Designing a minibinder against a transposon-transfer assisting family protein from Flavonifractor plautii

Target sequence: MFTVEEQTIINLYRQASSSMTRSELLAELTGALSVIDDLQLRGAVHHIITKLQAMDDQSFFSLRLEDALAPGLEA

Starting binder sequence: SIFKDAEALIAKMKKAKDEGKFDKETVKELYLDFQEFIRKKKEFEANTKQSEEERATLKYLVDVVLPLITLLILRNLALEAALAAAGIAGANN

The predicted pose of the binder on its target:
Amino acid sequence: MFTVEEQTIINLYRQASSSMTRSELLAELTGALSVIDDLQLRGAVHHIITKLQAMDDQSFFSLRLEDALAPGLEA
Amino acid sequence: SIFKDAEALIAKMKKAKDEGKFDKETVKELYLDFQEFIRKKKEFEANTKQSEEERATLKYLVDVVLPLITLLILRNLALEAALAAAGIAGANN
Repeated sequence: MFTVEEQTIINLYRQASSSMTRSELLAELTGALSVIDDLQLRGAVHHIITKLQAMDDQSFFSLRLEDALAPGLEA
Repeated sequence: SIFKDAEALIAKMKKAKDEGKFDKETVKELYLDFQEFIRKKKEFEANTKQSEEERATLKYLVDVVLPLITLLILRNLALEAALAAAGIAGANN
């Protein structure tokens, strides 16, 4: 399961690249990991990558990830 | 240009981060600017054949913008959660 923080990261990176599948998202985050300087954010991205690698595509598509919506922007 | 727009956005995001301005209004404006930058980027990529140099520059700019907007939003989430726990919930001004 992804935390709200992890979902926020996923949604922003998907929004920028239009990544739709688990494999596409993995590739995007793996590339991002190499260019992120902030240690906390790098750790969070690495953790997301680990979770995505441990799940299959069926489990990924079963997740109710909000459509690229960042928190606090519905108003 | 899209390149100048991205550089201006990066400067605004860095200033907000450095000044500790993570209030909803500030972060919402920067997020809307981010969404507009991404929209323009996608239009530029769809309507124009980019040189290798232009493609590399856009990738670099996205690689800088994404961590910045992500950090700003996560800081705002932490701020909003702290305010809610202290009983200061509702619309921020």

All structures and binding effects described here were computed, not measured.

Step 1. Following P67A, the complex showed improved predicted binding, and the variant became the baseline. The binder's Pro67, in helix 3, had rested against the target's Ile36, whereas alanine only grazed that region. Elsewhere, binder Lys41 gained a hydrogen bond to the backbone of target Ala16, and binder Lys59 a salt bridge to target Glu28. Proline cannot donate a backbone hydrogen bond, so replacing it may have let the helix settle more favorably.

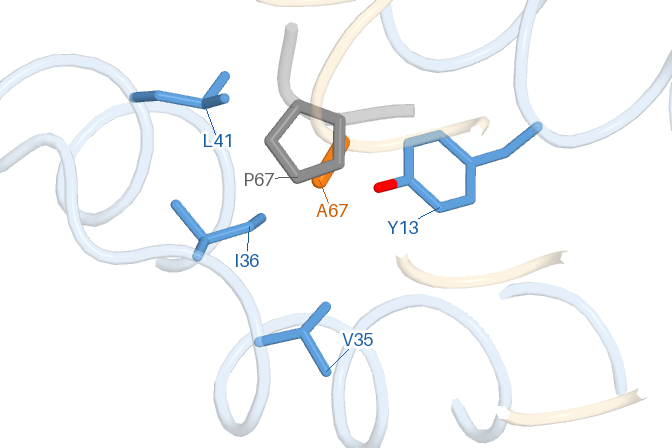
P67A beside Tyr13, Val35, Ile36 and Leu41, with the old side chain gray, the new one orange and target residues blue. Dashes in these pictures mark polar contacts in a single prediction; a bond that most other predictions lack is treated as absent in the text.

Step 2. For L66M+L74M, the predicted binding outlook was neutral, and the baseline stood. Both helix 3 methionines kept the leucines' contacts, with Met66 adding the target's Leu12 and Met74 its Thr8. Exchanging similar hydrophobic side chains appeared tolerable, but the extra reach brought no evident benefit.

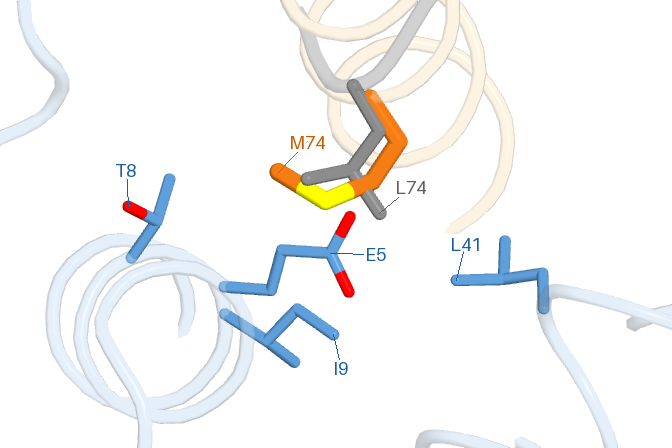
L74M near the target's Glu5, Thr8, Ile9 and Leu41.

Step 3. The modelled grip of K24S+L71M+L74I was about as tight as before, so the variant was set aside. Binder position 24, in helix 2, made only glancing contact as either lysine or serine. Met71 lay against the target's Asp38, and Ile74 against its Glu5 and Ile9, just as the leucines had.

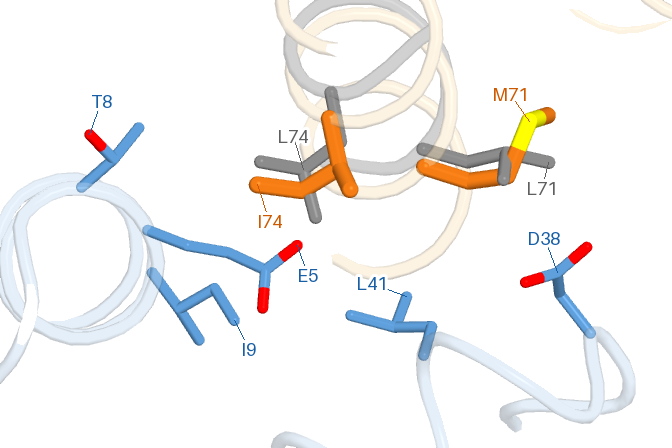
L74I and L71M with the target's Glu5, Ile9, Asp38 and Leu41.

Step 4. According to the prediction, T70S+A78Q bound better than the baseline, which it replaced. In binder helix 3, Thr70 had contacted the target's Ile9, Leu12 and Leu41, while the smaller serine kept only Leu41. Gln78 formed a hydrogen bond to target Gln40, where alanine had made no lasting contact. Binder Phe34 and Ile69 also came to rest on target Leu12. Relief of crowding, the new bond, or both could have accounted for the gain.

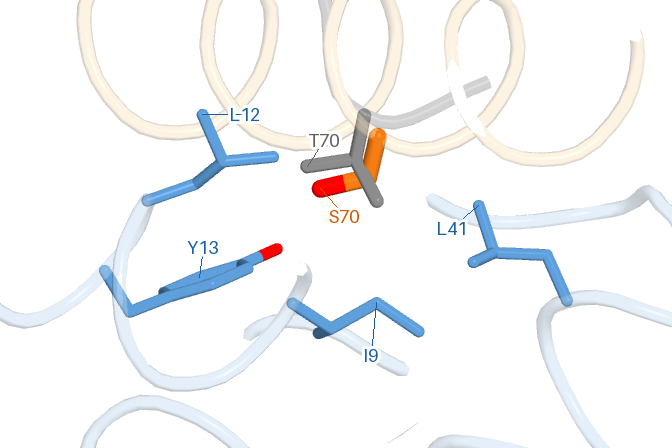
T70S among the target's Ile9, Leu12, Tyr13 and Leu41.

Step 5. Following K42Y+L66H+L74I, computed binding was severely impaired, and the variant was dropped. In binder helix 2, Tyr42 lay against target Ala16 but lost the lysine's hydrogen bond to the Gln15 backbone. His66 kept target Tyr13 while giving up Leu12 and Ala16, and Ile74 retained only Glu5. Since L74I had been tolerated in an earlier combination, the likelier causes were the lost bond and a polar ring on a hydrophobic patch.

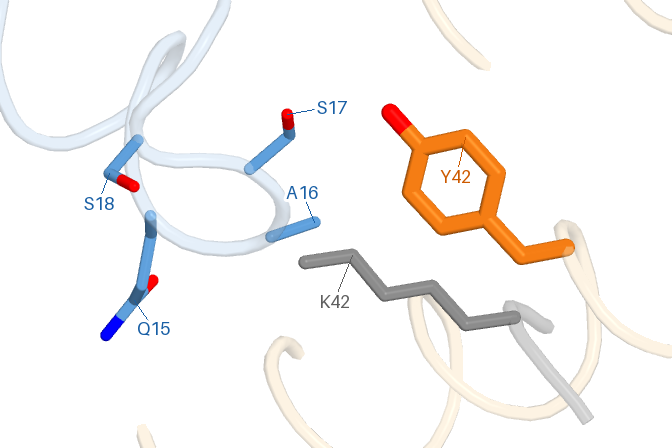
K42Y beside the target's Gln15, Ala16, Ser17 and Ser18.

Step 6. The computed outlook for K59R+L71M+I73V was neutral, leaving the baseline in place. In binder helix 3, Arg59 lost the salt bridge to target Glu28, Met71 stayed on target Asp38, and the shorter Val73 kept target Leu12 but not Thr8. The salt bridge therefore seemed dispensable.

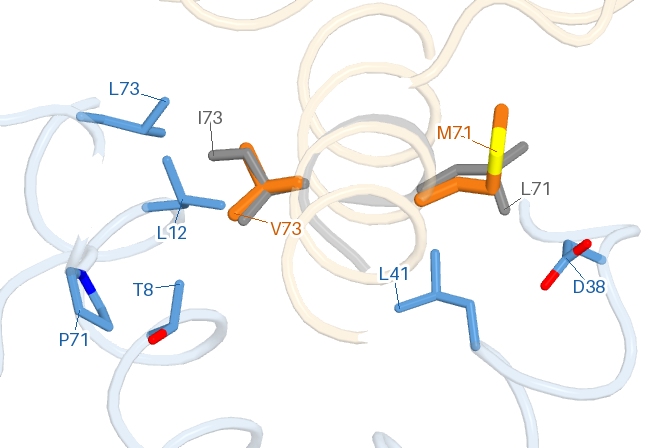
I73V and L71M with the target's Thr8, Leu12, Asp38 and Leu41.

Step 7. The predicted grip of K24E was neither appreciably tighter nor looser, and the mutation was not kept. The binder's lysine had leaned on target Gly72, which glutamate only brushed. Indifference to a charge reversal suggested that this position contributed little.

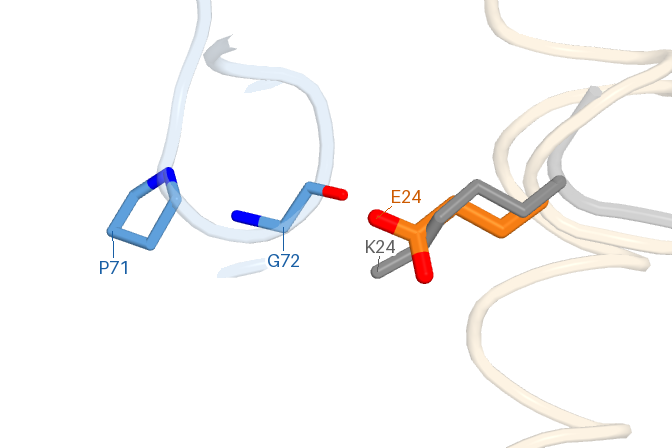
K24E near the target's Pro71 and Gly72.

Step 8. K42I+D63T was predicted to bind worse than the baseline and was discarded. In binder helix 3, Thr63 removed a negative charge near target Glu28 and contacted Val35, both seemingly helpful changes. Binder Ile42, however, could not make the lysine's hydrogen bond to the target's Gln15 backbone and lost contact with Ser17. As in step 5, losing Lys42 was a plausible cause, though it was not tested alone.

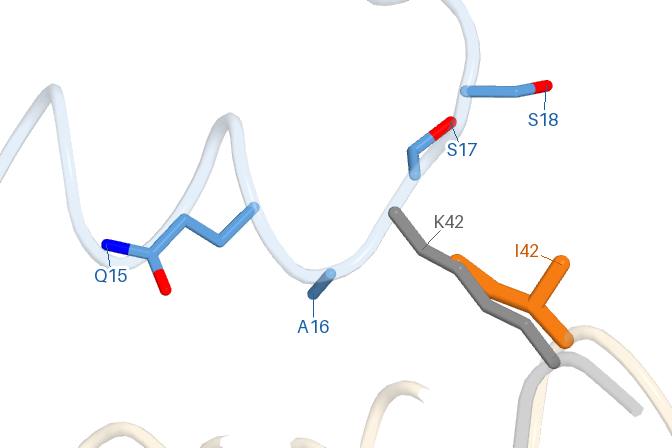
K42I beside the target's Gln15, Ala16, Ser17 and Ser18.

Step 9. Following S70L+R75H, modelled binding fell sharply, so the baseline remained. Binder Leu70 contacted the target's Ile9, Leu12 and Tyr13 as well as Leu41, but binder Ile69 lost its hold on Leu12, possibly through crowding. Further along helix 3, Arg75 had formed a salt bridge with target Asp38 and a hydrogen bond with Gln40. The shorter, mostly uncharged histidine kept neither. Either mutation could have been costly.

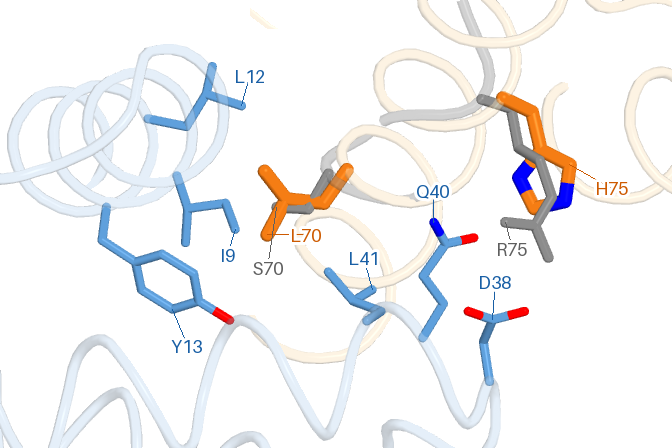
S70L and R75H with the target's Ile9, Leu12, Tyr13, Asp38, Gln40 and Leu41.

Step 10. The predicted outlook for K24Q+S70W was negative, and neither mutation was retained. Binder Gln24 scarcely met the target. Trp70 made a hydrogen bond to the backbone of target Glu5 and spread across Thr8, Ile9, Leu12, Ile36, Leu41, Ala44 and Val45, while binder Tyr31 lost target Leu12. Given the tolerance of position 24, the bulky ring was probably responsible, despite its extensive contacts.

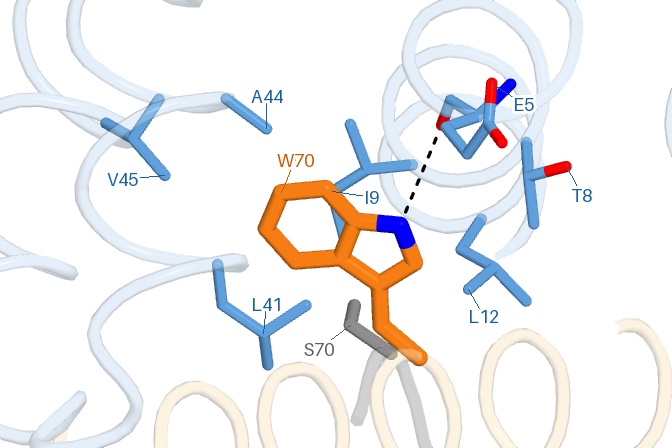
S70W amid the target's Glu5, Thr8, Ile9, Leu12, Leu41, Ala44 and Val45.

Step 11. The computed grip of K24E+N76Y was about the same as before, and the baseline was kept. Binder Glu24 again made only faint contact. In helix 3, Asn76 had skimmed the target's Pro71, whereas tyrosine settled against its Leu73, as did binder Val27 and Lys28. Extra packing on this target loop apparently added little.

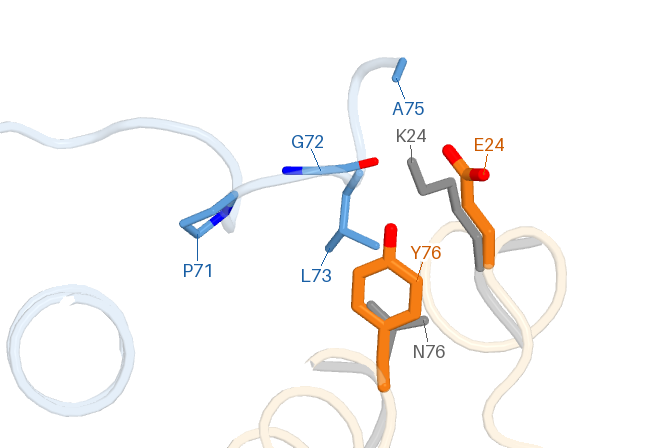
N76Y and K24E near the target's Pro71, Gly72, Leu73 and Ala75.

Step 12. According to the prediction, S70D+Q78K bound far worse than the baseline, and it was rejected. Binder Asp70 formed a hydrogen bond to target Tyr13 but placed a charge against hydrophobic Ile9 and Leu41, where shedding water was probably expensive. Binder Lys78 also lost the glutamine's hydrogen bond to target Gln40, so the two effects could not be separated.

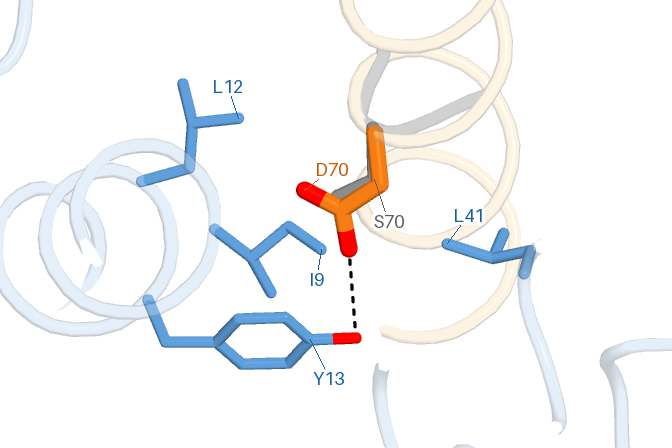
S70D among the target's Ile9, Leu12, Tyr13 and Leu41.

Step 13. Following K28T+D63R+I73M, predicted binding improved, and this variant became the baseline. Binder Asp63 had sat near the like-charged target Glu28; arginine removed that repulsion and lay along the target's Gly31, Ala32 and Val35. Binder Met73 kept target Thr8 and Leu12 and reached Pro71, while binder Leu77 gained target Val4 and Thr8. In helix 2, Thr28 gave up the lysine's hydrogen bond to the backbone of target Ala75. The helix 3 mutations offered the likelier explanation, although neither was isolated.

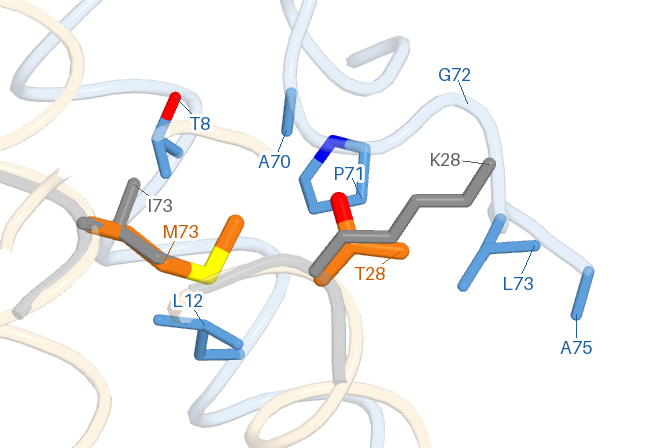
I73M and K28T with the target's Thr8, Leu12, Pro71, Leu73 and Ala75.

Step 14. For R63M+V64M, the modelled outlook was negative, and the baseline stood. Binder Met63 kept target Val35 but lost the arginine's contacts with Gly31 and Ala32. Neighboring Met64 pressed on Val35, which valine had only grazed. The decline was consistent with a useful role for Arg63, though an effect of Met64 could not be excluded.

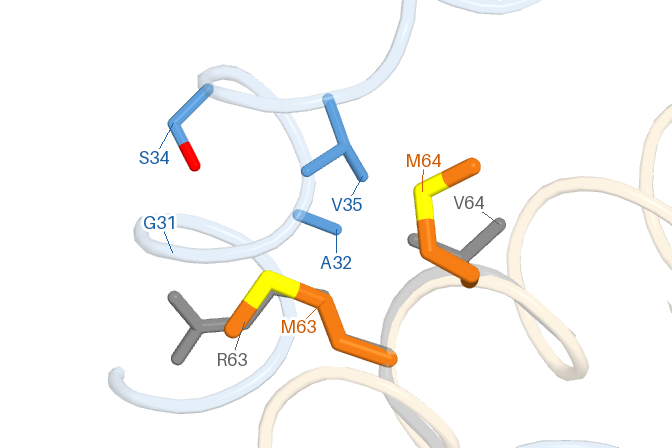
R63M and V64M beside the target's Gly31, Ala32, Ser34 and Val35.

Step 15. The expected grip of T28K+A46K was essentially unchanged, so the variant was not adopted. In binder helix 2, the restored Lys28 rested on target Leu73, which threonine had merely brushed, and position 46 made no lasting contact as either residue. This suggested that K28T had contributed little in step 13.

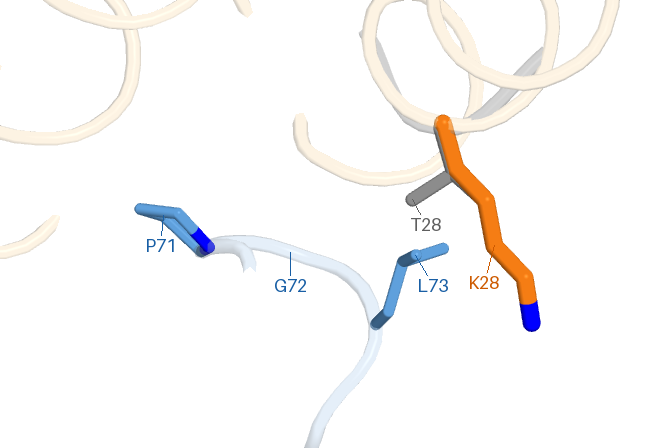
T28K near the target's Pro71, Gly72 and Leu73.

Step 16. S70V was predicted to bind far worse than the baseline and was discarded. Valine added the target's Ile9, Leu12 and Tyr13 to the serine's contact with Leu41, but binder Leu77 lost target Val4 and Glu5. This single mutation showed directly that position 70 mattered to the prediction. A branched side chain may have held helix 3 away from the target, although size alone could not explain why the tryptophan variant had suffered less.

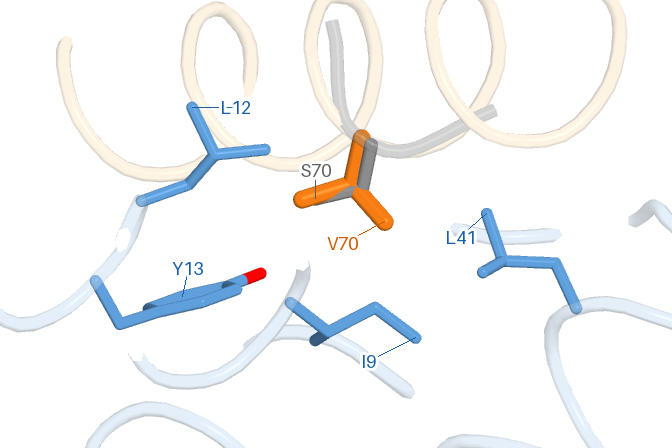
S70V among the target's Ile9, Leu12, Tyr13 and Leu41.

The best design overall came from step 13 and carried K28T+D63R+P67A+T70S+I73M+A78Q. It was predicted, with a confidently modelled interface, to bind far better than the starting design.

Final binder sequence: SIFKDAEALIAKMKKAKDEGKFDKETVTELYLDFQEFIRKKKEFEANTKQSEEERATLKYLVRVVLALISLLMLRNLQLEAALAAAGIAGANN

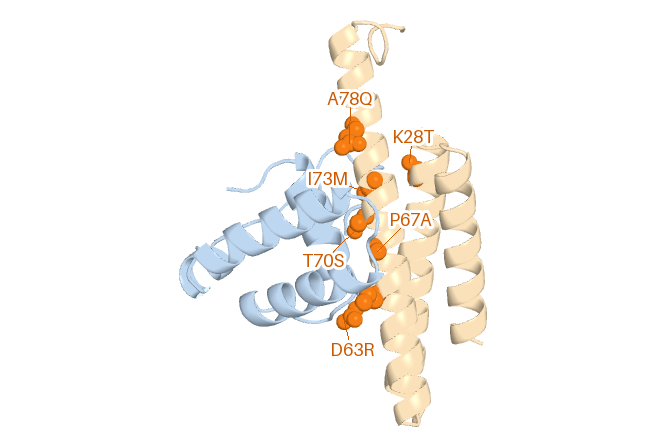
The final complex, with the target pale blue, the binder pale orange and side chains that differ from the start as orange spheres.

The predictions favored a binder that covered the target's Leu12 and its neighbors with hydrophobic side chains: Tyr31, Phe34 and Ile38 from helix 2, and Leu66, Ile69 and Met73 from helix 3. Binder Leu71, Leu74 and Leu77 extended the packing to the target's Leu41 and its first helix. Within this surface, small residues were preferred, with alanine rather than proline at binder position 67 and serine at 70.

Around that core, the favored design placed polar partners. Binder Tyr31 and Gln35 hydrogen-bonded to target Gln15, and Lys41 and Lys42 to the backbone of target Ala16 and Gln15, respectively. Binder Arg75 paired with target Asp38 and, together with Gln78, bonded to Gln40, while Arg63 lay along the target's Gly31, Ala32 and Val35. Binder positions 24 and 28 appeared permissive. The predictions argued against larger or charged residues at position 70 and, less conclusively because mutations were combined, against histidine at 66 or replacing Lys42, Arg63, Arg75 or Gln78.